# Substitutions in a minibinder against a DUF4288 protein

The target is a DUF4288 domain-containing protein from Bacillaceae.

Target sequence: MYNWLSIKVVANQRQDDQAAQDTYEFFHDILTEDHLVSDLSVEVSHEYYVVHYRQNGEEDSKKFPVELIEALLTSIENEPKYNHQ

Starting binder: PAALLLLLYALVGAAQGPNAERRIKKFINKQSKNGSPDVKDFLKRYSEKDIIDFAFKAAKAGLSPKQLLKAFDIAQKHPGMSLDDILKKVLN

The predicted pose of the binder on its target:
């Protein structure tokens, strides 16, 4: 769930980045096909991402701090600048 | 450079559960055909078996995105270094 949400944020920000789109699809397929998760939706506030989903016939949700989920995007956008040697 | 990080992130993140190896192999094959030049060069340098072994070991060790960036940098600077040795350097 965490990896799927983190890459979803990256893919949305970098819609022209085919690697980000492929990586999102990859984790989405694992979540839905291997873990049998369905009805995925995401809500965001100033403080949290909340993922709503269905699994094993039950509805559930998971809550992640915004800072945690956006860390991958921040690393990608900042690290290319520092790794050009 | 972001494309290879995302490849490694995907492989390490998928390296768990009963279908992991099948999913990783499928993703590697897709990227070898359609991936960026950096990704294709990486996949030519290392065998599929070695890449899969690295993914499982890195997942077990809990490598962060920053550690994966370090692994990528080492691989570029030291093309003859094995993935096992790269993993050791990243963990130290």
């Amino acid at each position: 769930m965490y990896n799927w949400l983190s890459i979803k944020v990256v893919a949305n920000q970098r819609q022209d980045d085919q690697a980000a789109q492929d990586t999102y699809e990859f984790f989405h397929d694992i979540l839905t096909e291997d873990h049998l998760v369905s009805d995925l939706s995401v809500e965001v506030s100033h403080e949290y991402y909340v993922v709503h989903y269905r699994q094993n016939g039950e509805e559930d949700s998971k809550k992640f701090p915004v800072e945690l989920i956006e860390a991958l995007l921040t690393s990608i956008e900042n690290e290319p600048k520092y790794n050009h040697q | 450079p972001a494309a290879l990080l995302l490849l490694l992130y995907a492989l390490v993140g998928a390296a768990q559960g009963p279908n992991a190896e099948r999913r990783i192999k499928k993703f590697i094959n897709k990227q070898s055909k359609n991936g960026s030049p950096d990704v294709k060069d990486f996949l030519k340098r290392y065998s599929e078996k070695d890449i899969i072994d690295f993914a499982f070991k890195a997942a077990k060790a809990g490598l962060s995105p920053k550690q994966l960036l370090k692994a990528f940098d080492i691989a570029q600077k030291h093309p003859g270094m094995s993935l096992d040795d790269i993993l050791k350097k990243v963990l130290n």

All structures and binding effects here are computed, not measured.

1. Binder L6, in helix 1, rests against target A19, A20 and I76. Can you tell whether L to Y at position 6 improves or worsens binding? Neither; the prediction looks neutral, and the starting binder remains the running best. The tyrosine additionally reaches target I7 and V10 and hydrogen-bonds to R14 and D17, while binder Q31 loses its bond to target D22. Gains and losses may cancel.

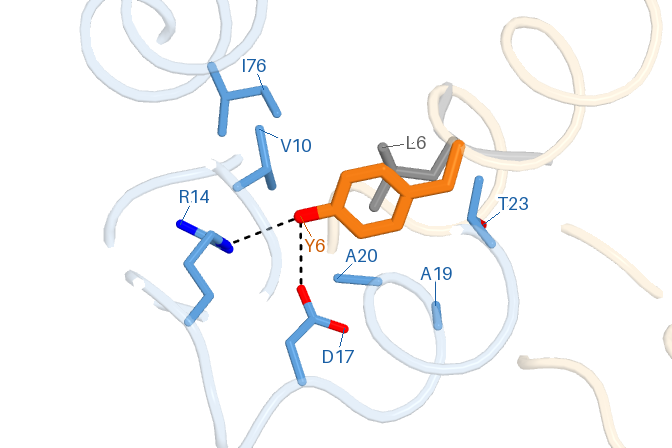
L (gray) to Y (orange) at position 6, with target residues including R14, D17 and I76 in blue. Here and below, any dashes link polar atoms that lie close in one sampled model; a bond that most other predictions lack is treated as absent in the text.

2. Binder A10 lies against target F26, G13 grazes target N3 and F27, and Q31 hydrogen-bonds to target D22. With A to L at position 10, G to V at 13 and Q to R at 31, is binding tightened or loosened? Greatly loosened, by the prediction. No reliable complex emerges. Larger side chains on helix 1 may crowd the target, but no single substitution can be blamed.

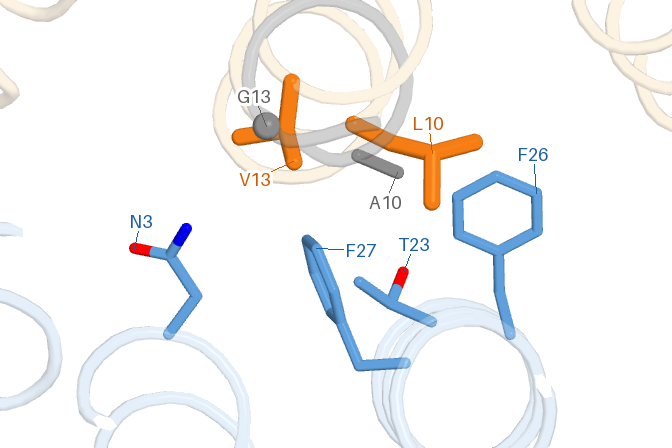
A to L at position 10 and G to V at 13, with target N3, T23, F26 and F27.

3. Binder Y9, in helix 1, hydrogen-bonds to target N3 and contacts F27 and L72. What happens to binding with Y to F at position 9? Predicted binding increases, and this variant becomes the running best. The ring gives up the hydrogen bond, keeps its neighbors and adds target Y2 and S6. This partly nonpolar site probably suits a ring with no hydroxyl to bury.

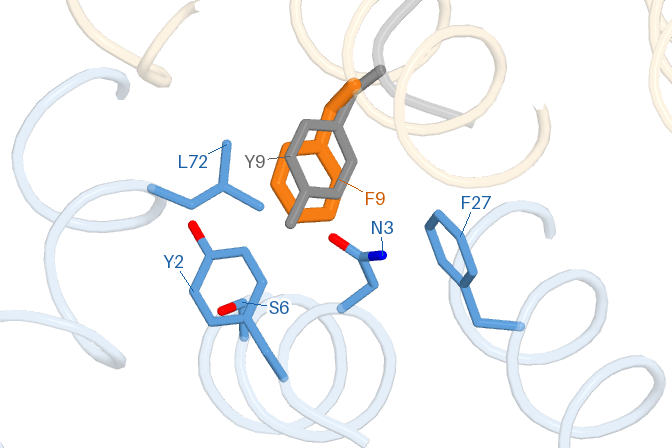
Y to F at position 9, with target Y2, N3, S6, F27 and L72.

4. Binder K66, in helix 5, only brushes target S75. Does K to Y at position 66 make a weaker binder? No, computed binding is about unchanged, and lysine stays. Tyrosine makes the same glancing contact, suggesting that this side chain contributes little.

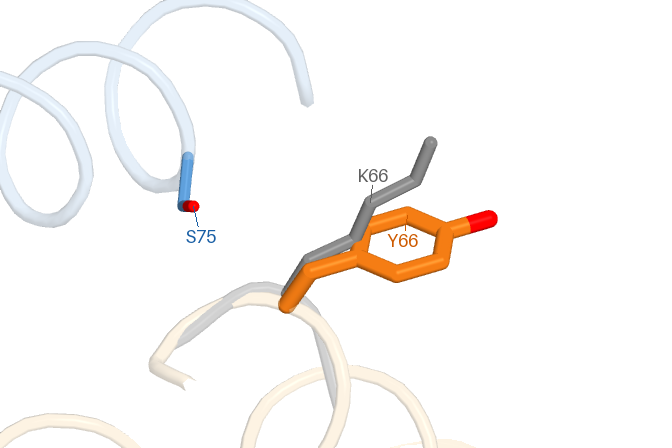
K to Y at position 66, with target S75.

5. Binder L6 now sits against target A19, A20, L72 and I76. Would you say L to R at position 6 hurts or helps binding? It hurts predicted binding badly. The binder cannot be placed with confidence, plausibly because a positive charge is poorly accommodated among these nonpolar residues and near target R14.

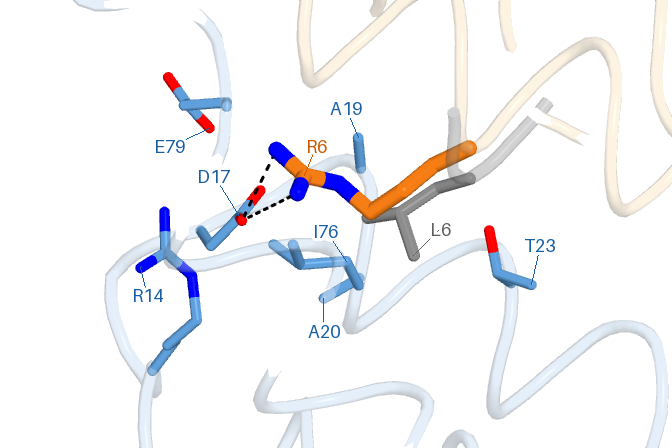
L to R at position 6, with target R14, D17, A19, A20 and I76.

6. Binder P1 skims target Y82, G13 skims target N3 and F27, and loop residue P18 leans on target D34 and H35. Do P to W at position 1, G to I at 13 and P to Q at 18 render the binder less effective? Yes, far less effective in the prediction. There is no dependable bound structure to inspect. A branched side chain at position 13 is again a suspect, though not isolated.

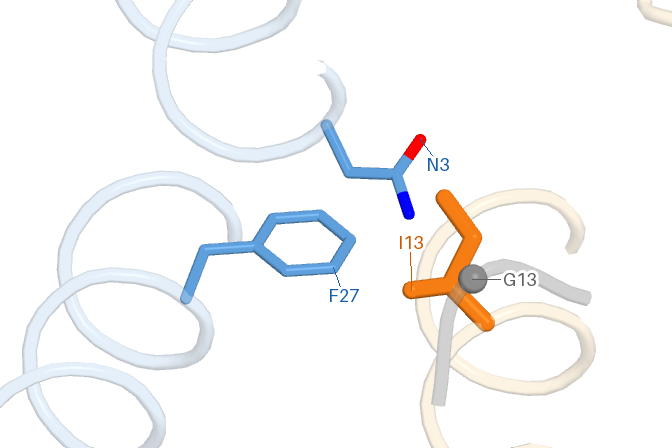
G to I at position 13, with target N3 and F27.

7. Binder Q76, in helix 5, makes no consistent contact with the target. Can you tell whether Q to L at position 76 improves or worsens binding? Neither, as modelled, so glutamine stays. Leucine only grazes target Y82, probably burying too little surface to matter.

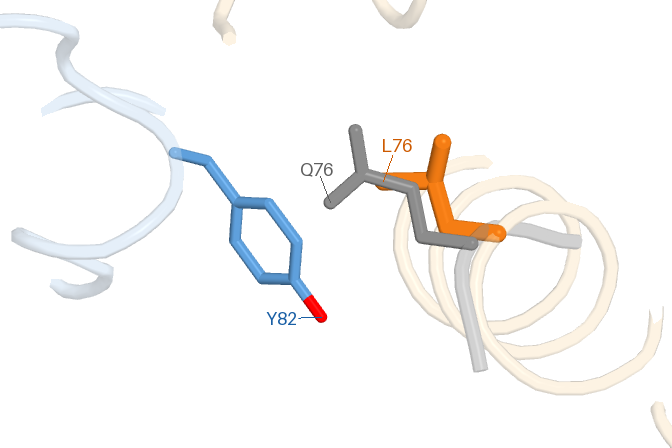
Q to L at position 76, with target Y82.

8. Binder G13 lightly touches target N3 and F27, and P18 rests on target D34 and H35. With G to A at position 13 and P to V at 18, is binding tightened or loosened? Much loosened, the computation suggests. The alanine presses on target N3 and F27, while the valine scarcely reaches D34. Binder L5 and L6 lose target L72, and binder F9 loses target S6. Even a methyl group may displace helix 1, although losing the rigid proline could also matter.

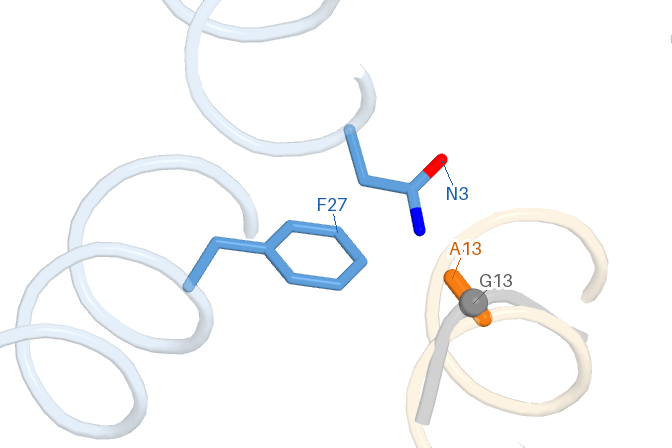
G to A at position 13, with target N3 and F27.

9. Binder P1, at the chain's tip, just reaches target Y82. What happens to binding with P to N at position 1? It is predicted to increase, giving a new running best. Asparagine only brushes target K81 and Y82, so the contacts do not explain the gain.

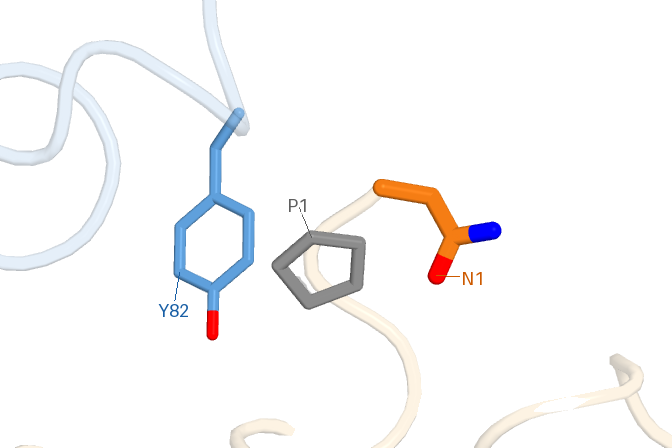
P to N at position 1 beside target Y82, with the old binder overlaid on the new pose.

10. Binder F9 nestles among target Y2, N3, S6, F27 and L72, while L69, in helix 5, meets target Y82. Do F to I at position 9 and L to Q at 69 make a weaker binder? Yes, predicted binding is weaker. Isoleucine retains only target F27 and L72, while glutamine gains a hydrogen bond to target E79. Losing the ring's broad surface may outweigh that bond, but the two effects cannot be separated.

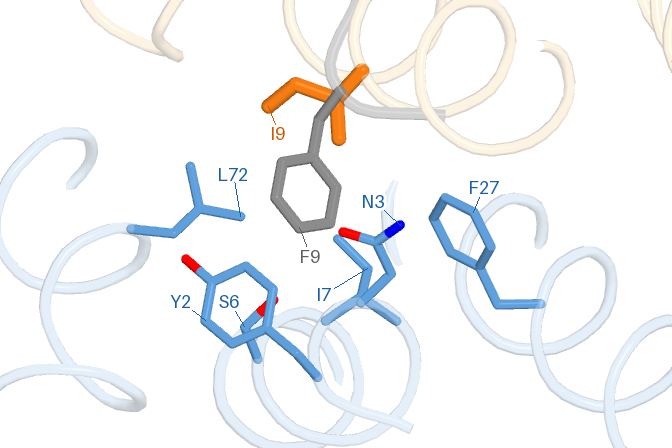
F to I at position 9, with target Y2, N3, S6, F27 and L72.

11. Binder K66 grazes target S75, and Q76 now hydrogen-bonds to target K81. Do K to A at position 66 and Q to E at 76 hurt or help? Neither, by the prediction, and the running best stands. Alanine still grazes target S75, and glutamate forms a salt bridge with target K81. Exchanging one polar pairing for another may bring little, since charged groups also interact well with water.

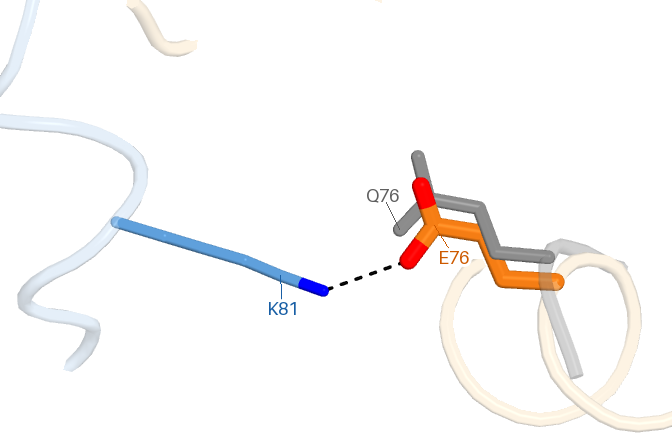
Q to E at position 76, with target K81.

12. Binder A2, just before helix 1, contacts target I76 and Y82; L6 contacts target A19, A20 and L72; and loop residue S36 has no regular partner. Do A to F at position 2, L to Y at 6 and S to E at 36 render the binder less effective? No, it is predicted to bind better, and all three enter the running best. Phenylalanine lies against target R14 and I76, tyrosine again reaches I7 and V10 and hydrogen-bonds to R14 and D17, and glutamate skims A19. Since tyrosine alone is neutral in variant 1, the rings may work together, though neither can take sole credit.

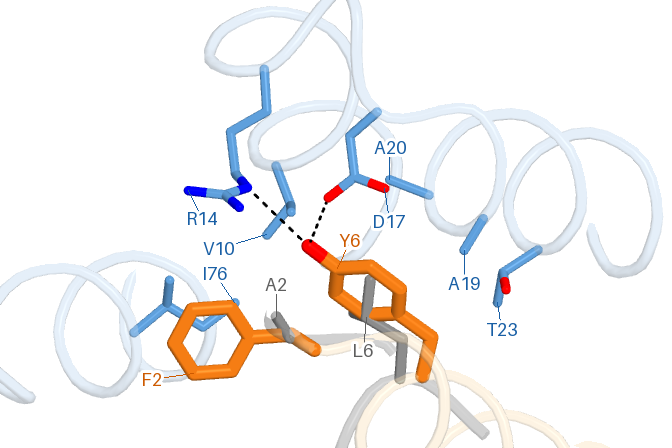
L to Y at position 6 and A to F at 2, with target V10, R14, D17 and I76.

13. Binder G17, in a loop, has no lasting target contact, and F72, in helix 5, rests on target Y82. Can you tell whether G to E at position 17 with F to A at 72 improves or worsens binding? The pair improves predicted binding and joins the running best. Glutamate lies along target I30 and hydrogen-bonds to H35. That may more than repay the loss of target Y82 at position 72 and of target D34 at binder P18 and N19, although neither substitution is tested alone.

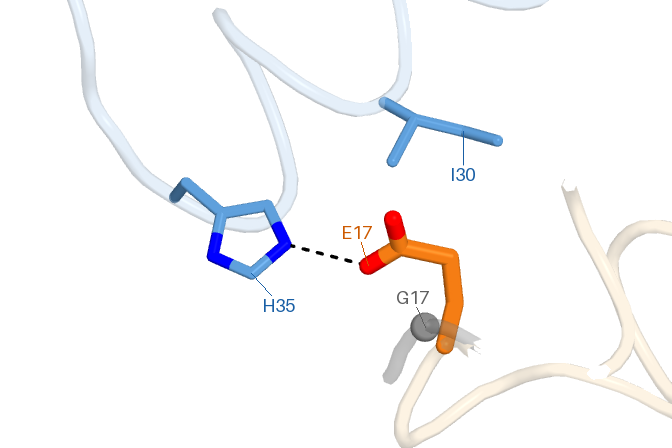
G to E at position 17, with target I30 and H35.

14. Binder F9 contacts target N3, S6, F27 and L72, and A10 sits against target F26 and F27. With F to N at position 9 and A to S at 10, is binding tightened or loosened? Loosened, as modelled. Asparagine makes only faint contacts, while serine keeps target F26 and hydrogen-bonds to T23. The new bond probably cannot replace the lost nonpolar packing.

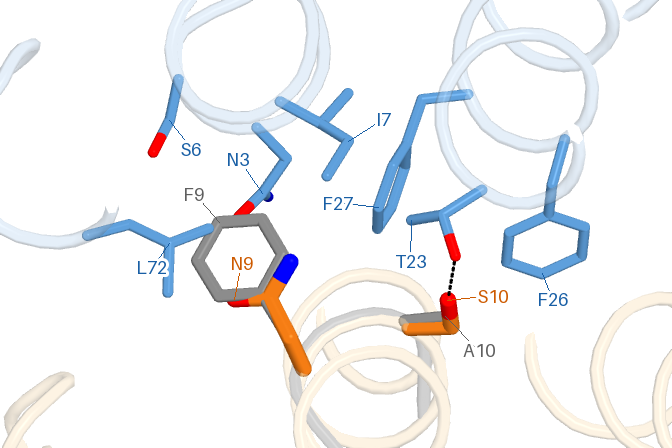
F to N at position 9 and A to S at 10, with target T23, F26, F27 and L72.

15. Binder Y6 fits among target I7, V10, A19, A20 and I76 and hydrogen-bonds to R14 and D17. What happens with Y to K at position 6? Predicted binding decreases sharply. Lysine forms a salt bridge with target D17, but loses I7, V10 and I76 and brings its charge close to R14. Repulsion and lost packing are likely causes, consistent with arginine's result here.

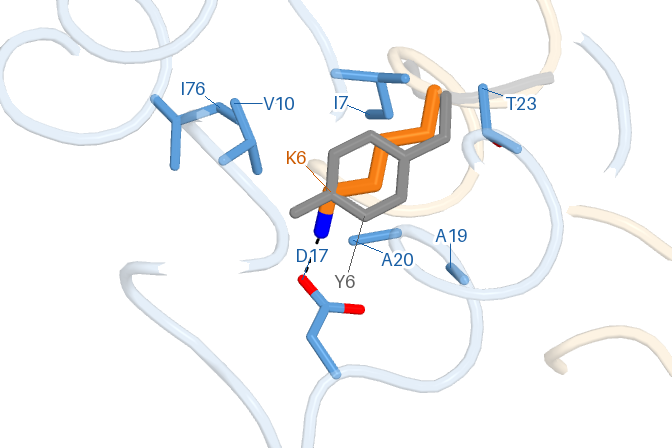
Y to K at position 6, with target I7, V10, D17 and I76.

16. Binder F2 contacts target R14, I76, Y82 and N83; binder L5, in helix 1, contacts target L72 and I76; and binder F27, in helix 2, contacts target F26. Do F to Y at position 2, L to Y at 5 and F to Y at 27 make a weaker binder? Yes, it is expected to be weaker. Binder Y2 gains target E79 and a hydrogen bond to the I76 backbone, but loses Y82 and N83. Binder Y5 adds a hydrogen bond to target S75, and binder Y27 keeps the same partner. Taking these hydroxyls out of water may cost more than their bonds return.

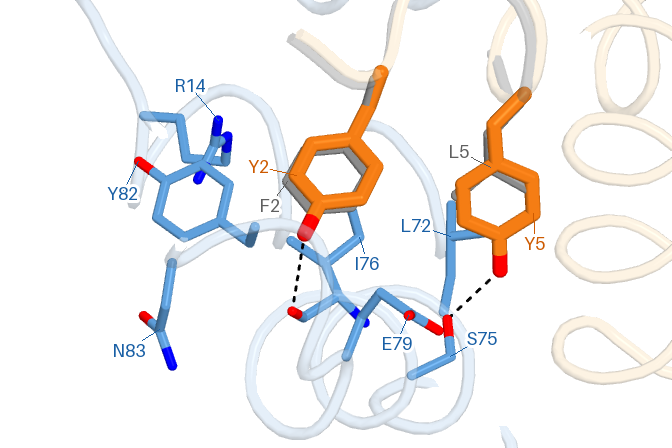
F to Y at position 2 and L to Y at 5, with target R14, L72, S75, I76 and Y82.

17. Binder P65, in helix 5, lies against target A71 and L72. Would you say P to Y at position 65 hurts or helps? Neither, in the prediction, so proline stays. Tyrosine keeps both partners and hydrogen-bonds to target Y2. Contacts elsewhere are both gained and lost, perhaps leaving no net benefit.

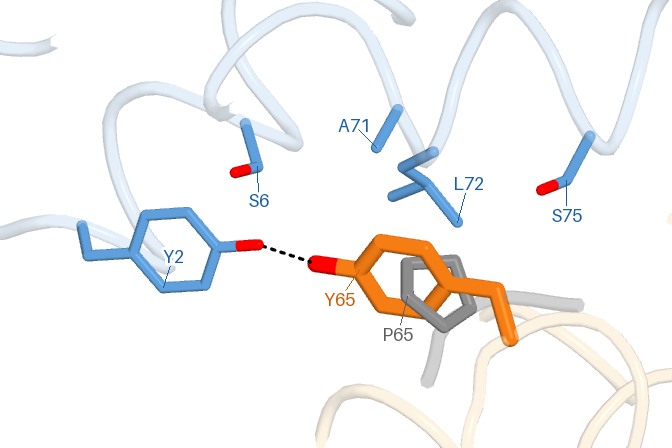
P to Y at position 65, with target Y2, A71 and L72.

The best design overall is variant 13, predicted to bind far better than the start: NFALLYLLFALVGAAQEPNAERRIKKFINKQSKNGEPDVKDFLKRYSEKDIIDFAFKAAKAGLSPKQLLKAADIAQKHPGMSLDDILKKVLN

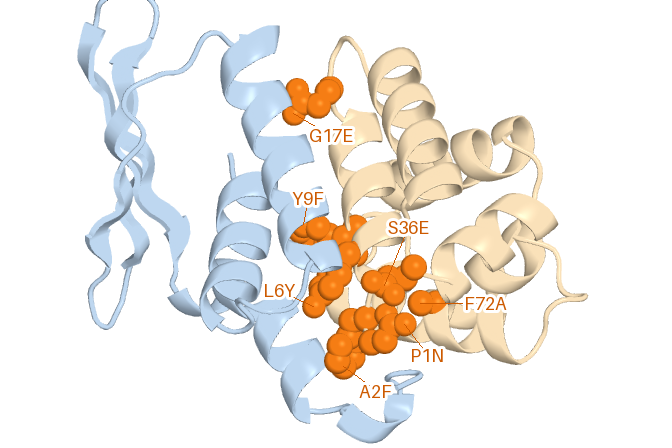
The final complex, with the target pale blue, the binder pale orange and side chains that differ from the start as orange spheres.

The predictions favor a largely nonpolar face along binder helix 1. Position 9 does best with phenylalanine, against target F27 and L72. Position 6 accepts leucine or tyrosine, the latter combining packing with hydrogen bonds to target R14 and D17. In the best design, binder F2 and L5 cover target I76, small alanines at 10 and 14 meet target F26, and position 1 is asparagine, whose advantage remains unexplained.

Around this face, binder E17 hydrogen-bonds to target H35, binder R22 and R23 form salt bridges with the target's acidic E33 and D34 patch, and binder F27 meets target F26. Helix 5 adds nonpolar contact through P65 and L69, while the substitutions tried at 66 and 76 make little predicted difference.

The predictions disfavor positive charge at binder position 6. On the less certain evidence of combined substitutions, they also disfavor anything larger than glycine at 13, losing the ring at 9, and tyrosines together at 2, 5 and 27. An added hydrogen bond or salt bridge does not by itself improve predicted binding, especially when nonpolar packing is lost along the way.